Student: A glutamine on one helix of this site takes backbone hydrogen bonds from two of the antibody's light-chain loops. The target is a DUF732 domain-containing protein from an unclassified Mycobacterium, possibly just one domain of it, and the binder is an Fv.

Target sequence: MYIATLDGIGVPYSNRAAAIQFGRIICRALSGGTSVDTLVDMTTSDGVYSRNQANVVIGAADGALCPDVNLPPN

Starting design: VH: EVQLQQSGPELVRPGASMKISCKASGYTSKMYSINWVKQSHGKNLEWIGLIHPELGIISYNQKFKGKATLTVDKSSSTAYMELLSLTSEDSAVYYCARMSILLPLFGGYAYWGQGTTLTVSS VL: QAVVTQESALTTSPGETVTLTCRSSTGALADDQVANWVQEKPDHLFTGLIGGTSNRVPGVPARFSGSLIGDKAALTITGAQTEDEAIYFCALGSVDSWVFGGGTKLTVL

Predicted structure:
Amino acid sequence: MYIATLDGIGVPYSNRAAAIQFGRIICRALSGGTSVDTLVDMTTSDGVYSRNQANVVIGAADGALCPDVNLPPN
Amino acid sequence: EVQLQQSGPELVRPGASMKISCKASGYTSKMYSINWVKQSHGKNLEWIGLIHPELGIISYNQKFKGKATLTVDKSSSTAYMELLSLTSEDSAVYYCARMSILLPLFGGYAYWGQGTTLTVSS
Amino acid sequence: QAVVTQESALTTSPGETVTLTCRSSTGALADDQVANWVQEKPDHLFTGLIGGTSNRVPGVPARFSGSLIGDKAALTITGAQTEDEAIYFCALGSVDSWVFGGGTKLTVL
Repeated sequence: MYIATLDGIGVPYSNRAAAIQFGRIICRALSGGTSVDTLVDMTTSDGVYSRNQANVVIGAADGALCPDVNLPPN
Repeated sequence: EVQLQQSGPELVRPGASMKISCKASGYTSKMYSINWVKQSHGKNLEWIGLIHPELGIISYNQKFKGKATLTVDKSSSTAYMELLSLTSEDSAVYYCARMSILLPLFGGYAYWGQGTTLTVSS
Repeated sequence: QAVVTQESALTTSPGETVTLTCRSSTGALADDQVANWVQEKPDHLFTGLIGGTSNRVPGVPARFSGSLIGDKAALTITGAQTEDEAIYFCALGSVDSWVFGGGTKLTVL
């Protein structure tokens, strides 16, 4: 679902594994209390992604990758 | 252009602790991590851990939990690694390295510090 | 726990194509694993070459490329140059865990 959503909206990524790693970082940041607005700001900070693209990838990661309860170690 | 400047070489006694700094300059992206790497006498590289300064995420190699502590001072763009309870086995060259985590450019230890030599005397 | 294995040494000639490989002891890379490639030149000079398995770091010559070949990550140098003589490390990992290979010494004669 995560990758299919990115493909369907046309969010660019270099390869499947890199996209999955980005999504897992997003999930860890959300679980740690980072807001969606902050993540969107960071993801768009260098102008590579639009705010719509950032919202899509963050929402897709949250929906598909964050249900996993295996939290990363501190 | 991104540059990472590490603190200079250290000679310390066993049982002491010490902190290595890694000051970053020249980059605008907030989606990156600072990774720390140990290079031992045999030239092998070991990943110690990483810190995401803007996301507040820290991750350690289990081998280095309790040995290394990673922190960041965002106002000075400086990452730190503190090494505790030093022994001769901690003598090595330590590197910081920046990895982009932003799509599509995700990945890579693209920018490395010059290394910090730690010698733990007996 | 996982061991990352690289060729210990390879020899090539200027103008030739050479491929370095990087394999995990656990087999094929997982869906969320990538390979990073780093060059070490004398005096501990480390330069990132490839991130995210296939992304050339900006400023790295186009002769360097990264890919997957079967179970392995691969670094290919197309048209090797004498200044490419160096030690090449791969690191395999995910967001929170990385393992370096032992490095490949590339000789260009």

What surrounds that glutamine?

Tutor: It is Q21, flanked by the nonpolar A18, F22 and I25 and the basic R24 and R28. Target residues have no prefix, binder residues take H: or L:, and numbering is sequential along each chain. All structures and binding outcomes here come from a prediction model, not from measurement.

Student: How does a mutant with H:I57T, H:I58Q, H:L102K and L:D32N fare?

Tutor: It ranks worse than the start. H:K102 gains a salt bridge to D46 and the H:Q58 backbone bonds to R28, but L:N32 loses the salt bridge to R24, and H:T57 gives up most of the packing against R28 and A29. No single change can be blamed.

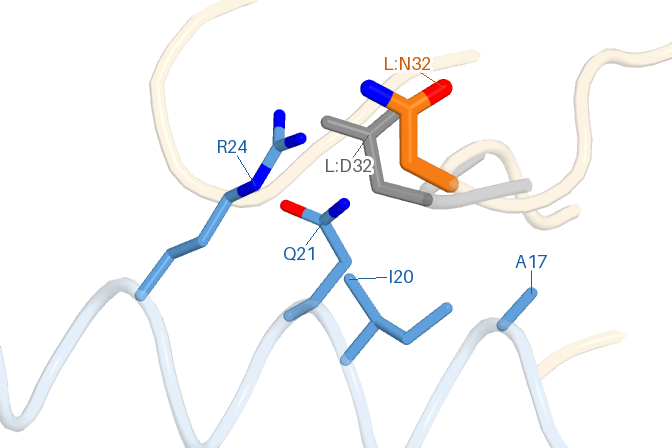
L:D32N beside I20, Q21 and R24, with the old side chain gray, the new one orange and target residues blue. These views use one predicted model apiece and draw its polar contacts as dashes; the discussion ignores those that don't recur across predictions.

Student: What about H:P104F?

Tutor: The ranking is about the same. Proline touches Y13 and Y49, with a backbone bond to S14. Phenylalanine lies against V48 and Y49 and moves that bond to Y49, apparently an even trade.

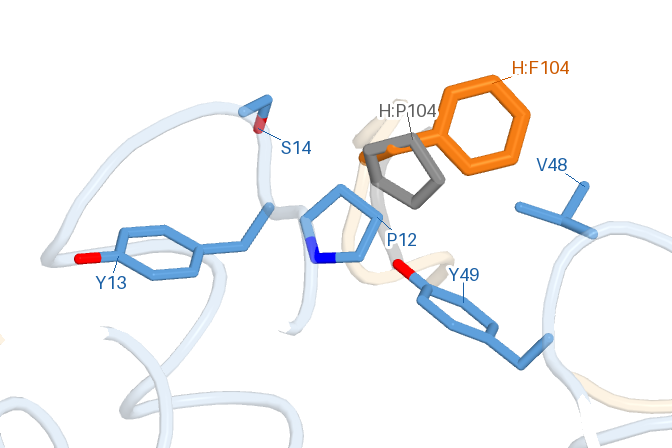
H:P104F among Y13, S14, V48 and Y49.

Student: And L:D32S?

Tutor: Predicted binding is essentially unchanged. Serine keeps the backbone bond to Q21 and replaces the R24 salt bridge with a hydrogen bond, suggesting that the charge is dispensable.

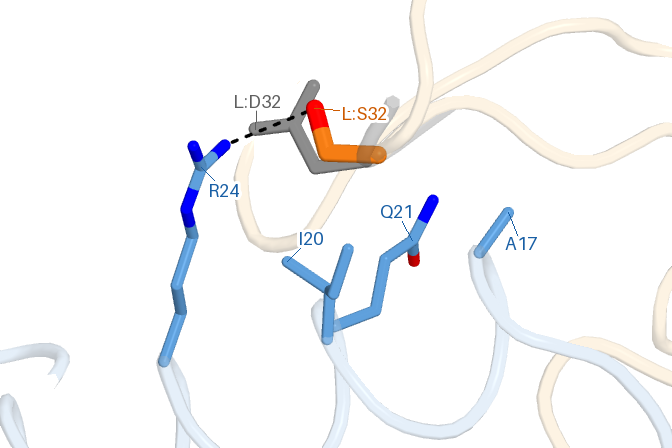
L:D32S near I20, Q21 and R24.

Student: What do H:I101M, H:F106L, L:D96K and L:W98K do together?

Tutor: That mutant is far inferior by the score. It cannot be placed reliably, so its contacts are unknown. In the start, H:I101 touches I25, H:F106 covers A18, Q21 and I25, and L:D96 pairs with R28. Losing the aromatic cover or putting lysine beside arginine could each hurt.

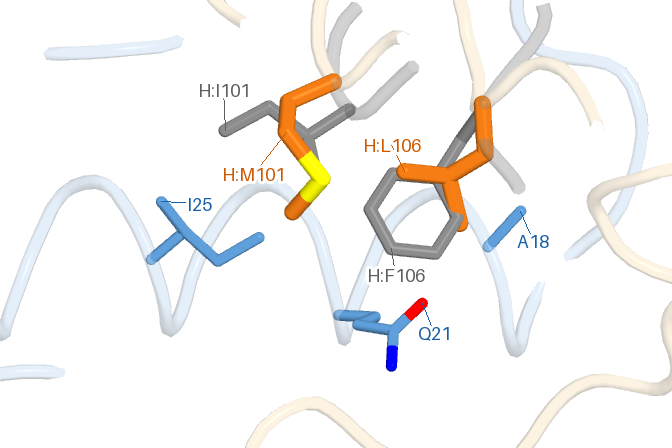
H:F106L and H:I101M with A18, Q21 and I25.

Student: How about L:D32Y?

Tutor: It ranks level with the start. Tyrosine still rests against I20 and R24, without the salt bridge or the backbone bond to Q21. This position seems to tolerate quite different side chains.

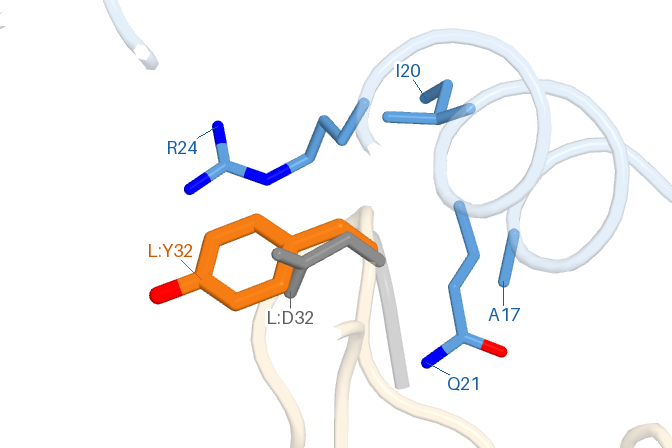
L:D32Y alongside I20, Q21 and R24.

Student: And H:L102N?

Tutor: The modelled interaction holds steady. Leucine's contact with T43 gives way to hydrogen bonds with D46 and the T43 backbone. These may only repay the cost of taking polar groups out of water.

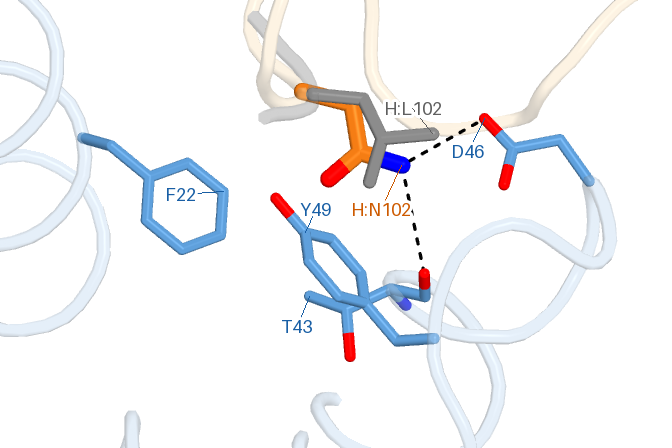
H:L102N next to T43 and D46.

Student: What happens with H:S29F, H:L103P, L:D31E and L:V34F?

Tutor: They are predicted to impair binding, so the start remains the running best. The mutant's placement is too uncertain to read. H:L103 originally nestles among Y13, A19, F22 and Y49, and L:V34 meets A17 and A18. Proline might fill that pocket poorly, though this mutant does not isolate it.

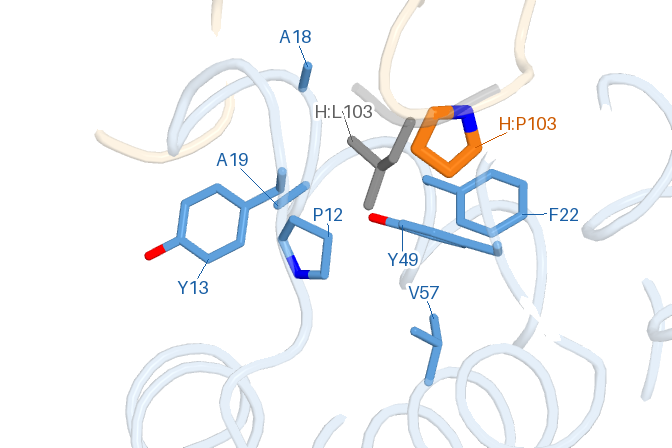
H:L103P with Y13, A19, F22 and Y49.

Student: What does H:M31Y do?

Tutor: It ranks better and becomes the running best. Methionine touches F22 and M42, whereas tyrosine lies along D41, M42 and S45 and hydrogen bonds to D41. A ring with a polar tip plausibly suits this mixed surface, even though H:K30, H:H52 and H:E54 lose contacts.

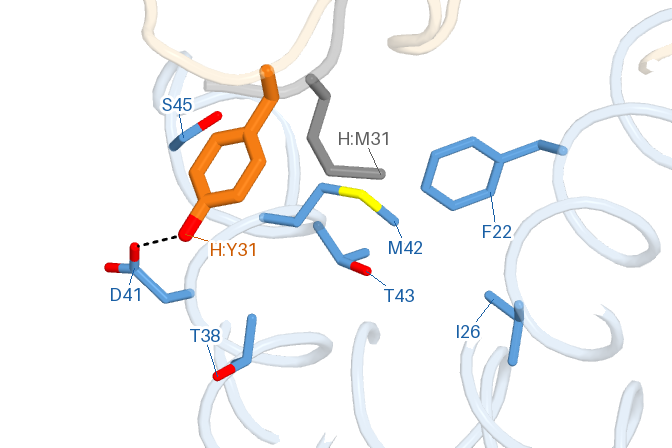
H:M31Y near F22, D41, M42 and S45.

Student: And adding L:S94N?

Tutor: The ranking hardly moves, and the change is not kept. Serine and asparagine both merely graze Q21.

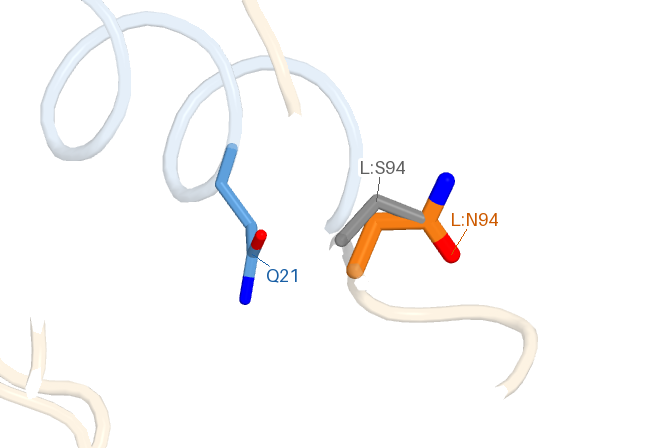
L:S94N beside Q21.

Student: What about H:P104R?

Tutor: The modelled interaction gets stronger, and arginine is carried forward. Proline's contacts with S14 give way to packing against V48 and Y49, while H:L103 gains Y13, H:F106 gains F22 and L:V34 gains Q21. No salt bridge appears, so the loop may simply settle more snugly. Phenylalanine reaches V48 and Y49 in the starting design without benefit, so those contacts alone do not explain the gain.

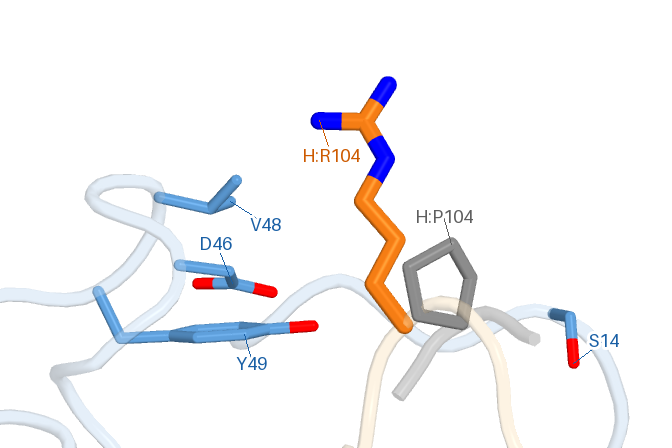
H:P104R with S14, D46, V48 and Y49.

Student: How do H:I101A, H:L102I, L:V34F and L:N55Y fare?

Tutor: They rank far worse than the running best. H:A101 no longer reaches I25, L:Y55 loses the hydrogen bond to S14, and L:S54 loses its bond to N15. H:I102 meets D46, and L:F34 keeps valine's partners. Lost packing and lost bonds may both contribute.

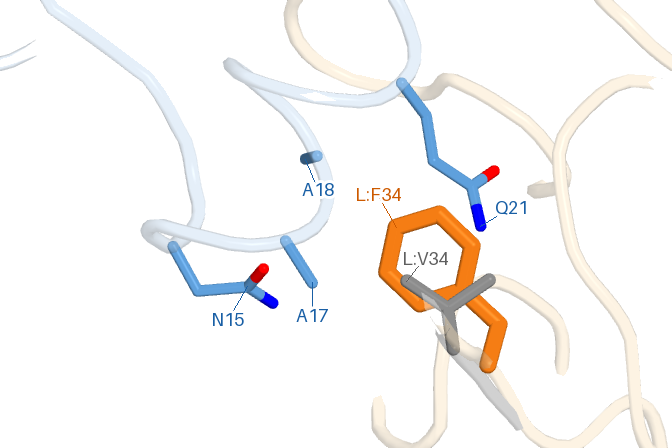
L:V34F near N15, A17, A18 and Q21.

Student: And H:Y31M, H:L55F, H:I101V and H:R104S?

Tutor: This mutant is inferior by the score. H:F55 spreads over I25, A29, L39 and M42, but H:M31 lacks the bond to D41, H:V101 only brushes I25, and H:S104 trades Y49 for a bond to D46. Removing two earlier gains probably outweighs any added packing.

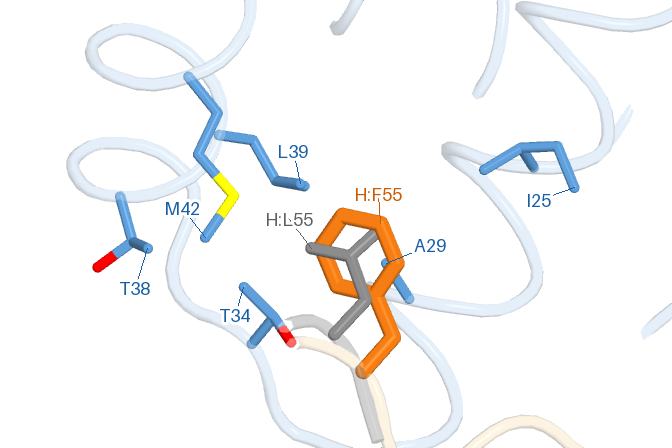
H:L55F among I25, A29, L39 and M42.

Student: What does H:L103S do alone?

Tutor: The modelled interaction gets weaker. Serine keeps F22 and forms hydrogen bonds with S14 and Y49, but gives up leucine's packing against Y13, A19 and Y49. H:R104 and H:F106 lose contacts too. This largely aromatic pocket seems to need nonpolar bulk more than hydrogen bonds.

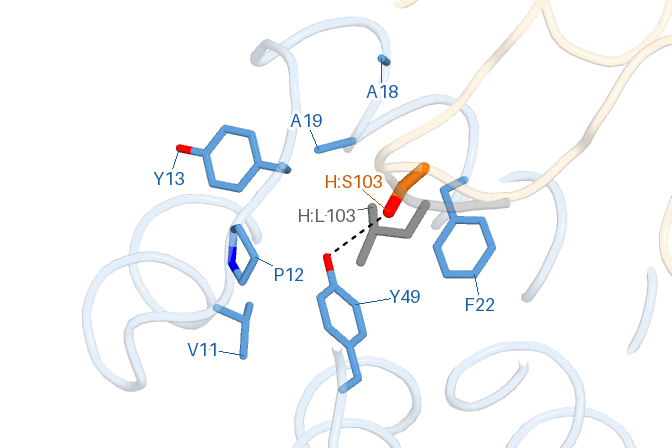
H:L103S among Y13, A19, F22 and Y49.

Student: What about L:D31E, L:V34T, L:S94N and L:V95D?

Tutor: The mutant is superior by the score, and all four changes join the running best. The longer L:E31 forms a salt bridge with R16 and leans on I20. L:T34 keeps valine's contacts with A17, A18 and Q21 while adding a hydrogen bond to Q21. L:N94 now rests against Q21, and L:D95 keeps only I25 of its former partners. The credit belongs to the group.

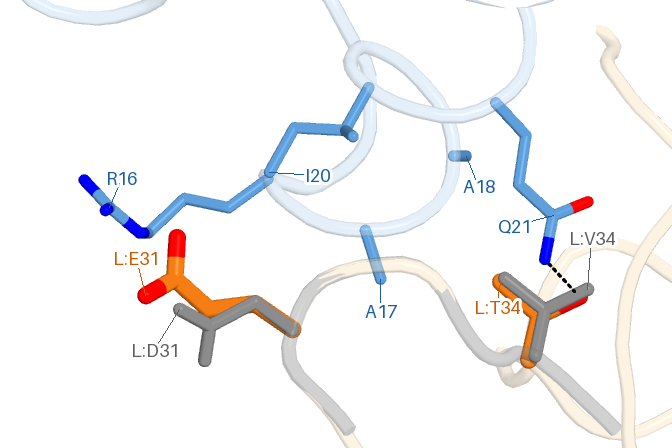
L:V34T and L:D31E with R16, A17, A18, I20 and Q21.

Student: And H:Y31R, L:E31D, L:T34E and L:D95V?

Tutor: They are predicted to impair binding greatly. H:R31 leaves D41, M42 and S45 for D46, and L:E34 holds Q21 but loses both alanines. L:D31 still pairs with R16, and L:V95 regains a backbone bond to Q21, so lost packing is a plausible cause.

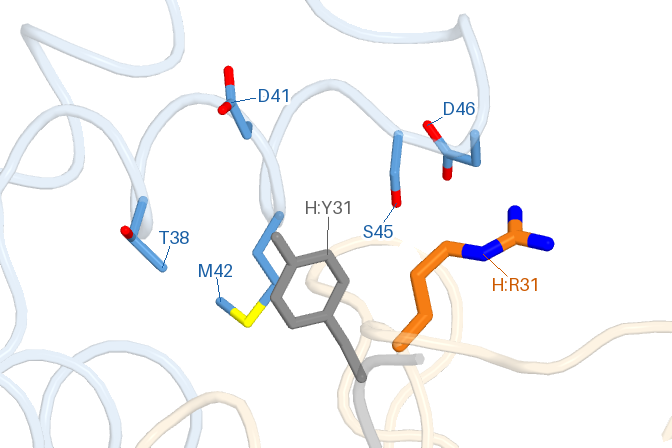
H:Y31R near D41, M42, S45 and D46.

Student: How about H:L103D, L:D32L, L:N94V and L:W98F?

Tutor: That combination ranks worse. H:D103 makes no lasting contact, as might be expected of a charge offered to a nonpolar pocket. L:L32 loses the R24 salt bridge and L:V94 loosens from Q21, although L:D95 picks up R24 and R28.

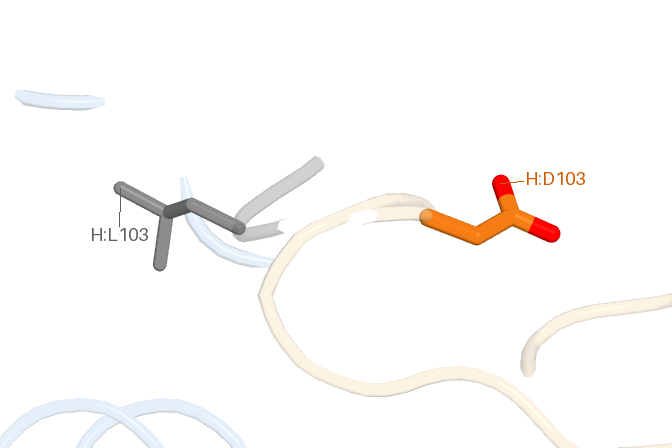
H:L103D with the old binder laid onto the new pose and no target residue close enough to draw.

Student: What does L:T34R do?

Tutor: It is predicted to impair binding. Arginine still touches Q21 but loses threonine's hydrogen bond and its contacts with A17 and A18, while L:S54 lets go of N15. It is probably too long for this close-fitting spot.

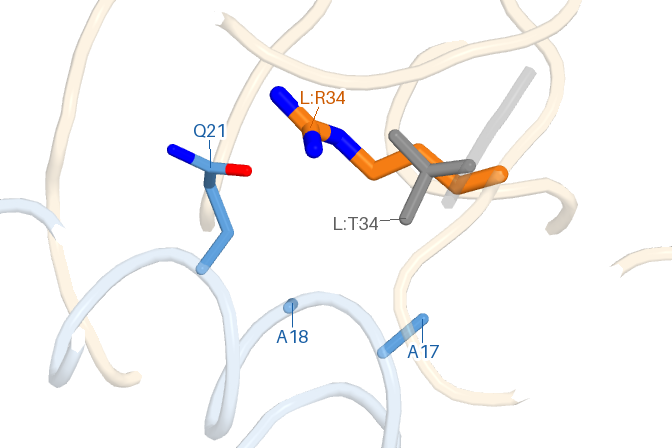
L:T34R beside A17, A18 and Q21.

Student: Which design is best overall?

Tutor: The one carrying H:M31Y, H:P104R, L:D31E, L:V34T, L:S94N and L:V95D. It ranks far better than the start, and its interface is predicted with confidence.

Final design: VH: EVQLQQSGPELVRPGASMKISCKASGYTSKYYSINWVKQSHGKNLEWIGLIHPELGIISYNQKFKGKATLTVDKSSSTAYMELLSLTSEDSAVYYCARMSILLRLFGGYAYWGQGTTLTVSS VL: QAVVTQESALTTSPGETVTLTCRSSTGALAEDQTANWVQEKPDHLFTGLIGGTSNRVPGVPARFSGSLIGDKAALTITGAQTEDEAIYFCALGNDDSWVFGGGTKLTVL

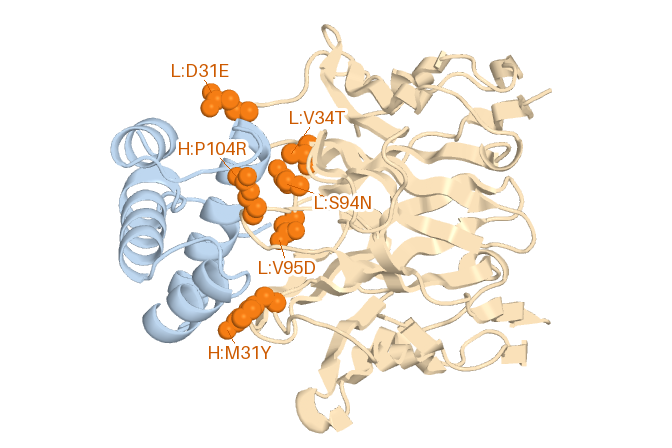
The whole final complex, with the target pale blue, the binder pale orange and side chains that differ from the start as orange spheres.

Student: So what does this target want from a binder?

Tutor: From single changes, the predictions favor nonpolar leucine at H:103 in the pocket of Y13, A19, F22 and Y49, tyrosine at H:31 against D41 and M42, arginine at H:104 along V48 and Y49, and a compact residue such as threonine at L:34 beside Q21. Less directly, grouped changes support keeping H:I101 and H:F106 over I25, with acids at L:31 and L:96 facing R16 and R28. L:32 and H:102 appear more forgiving. The predictions argue against a small polar or charged residue at H:103, a long side chain at L:34, and thinning the nonpolar cover over I25.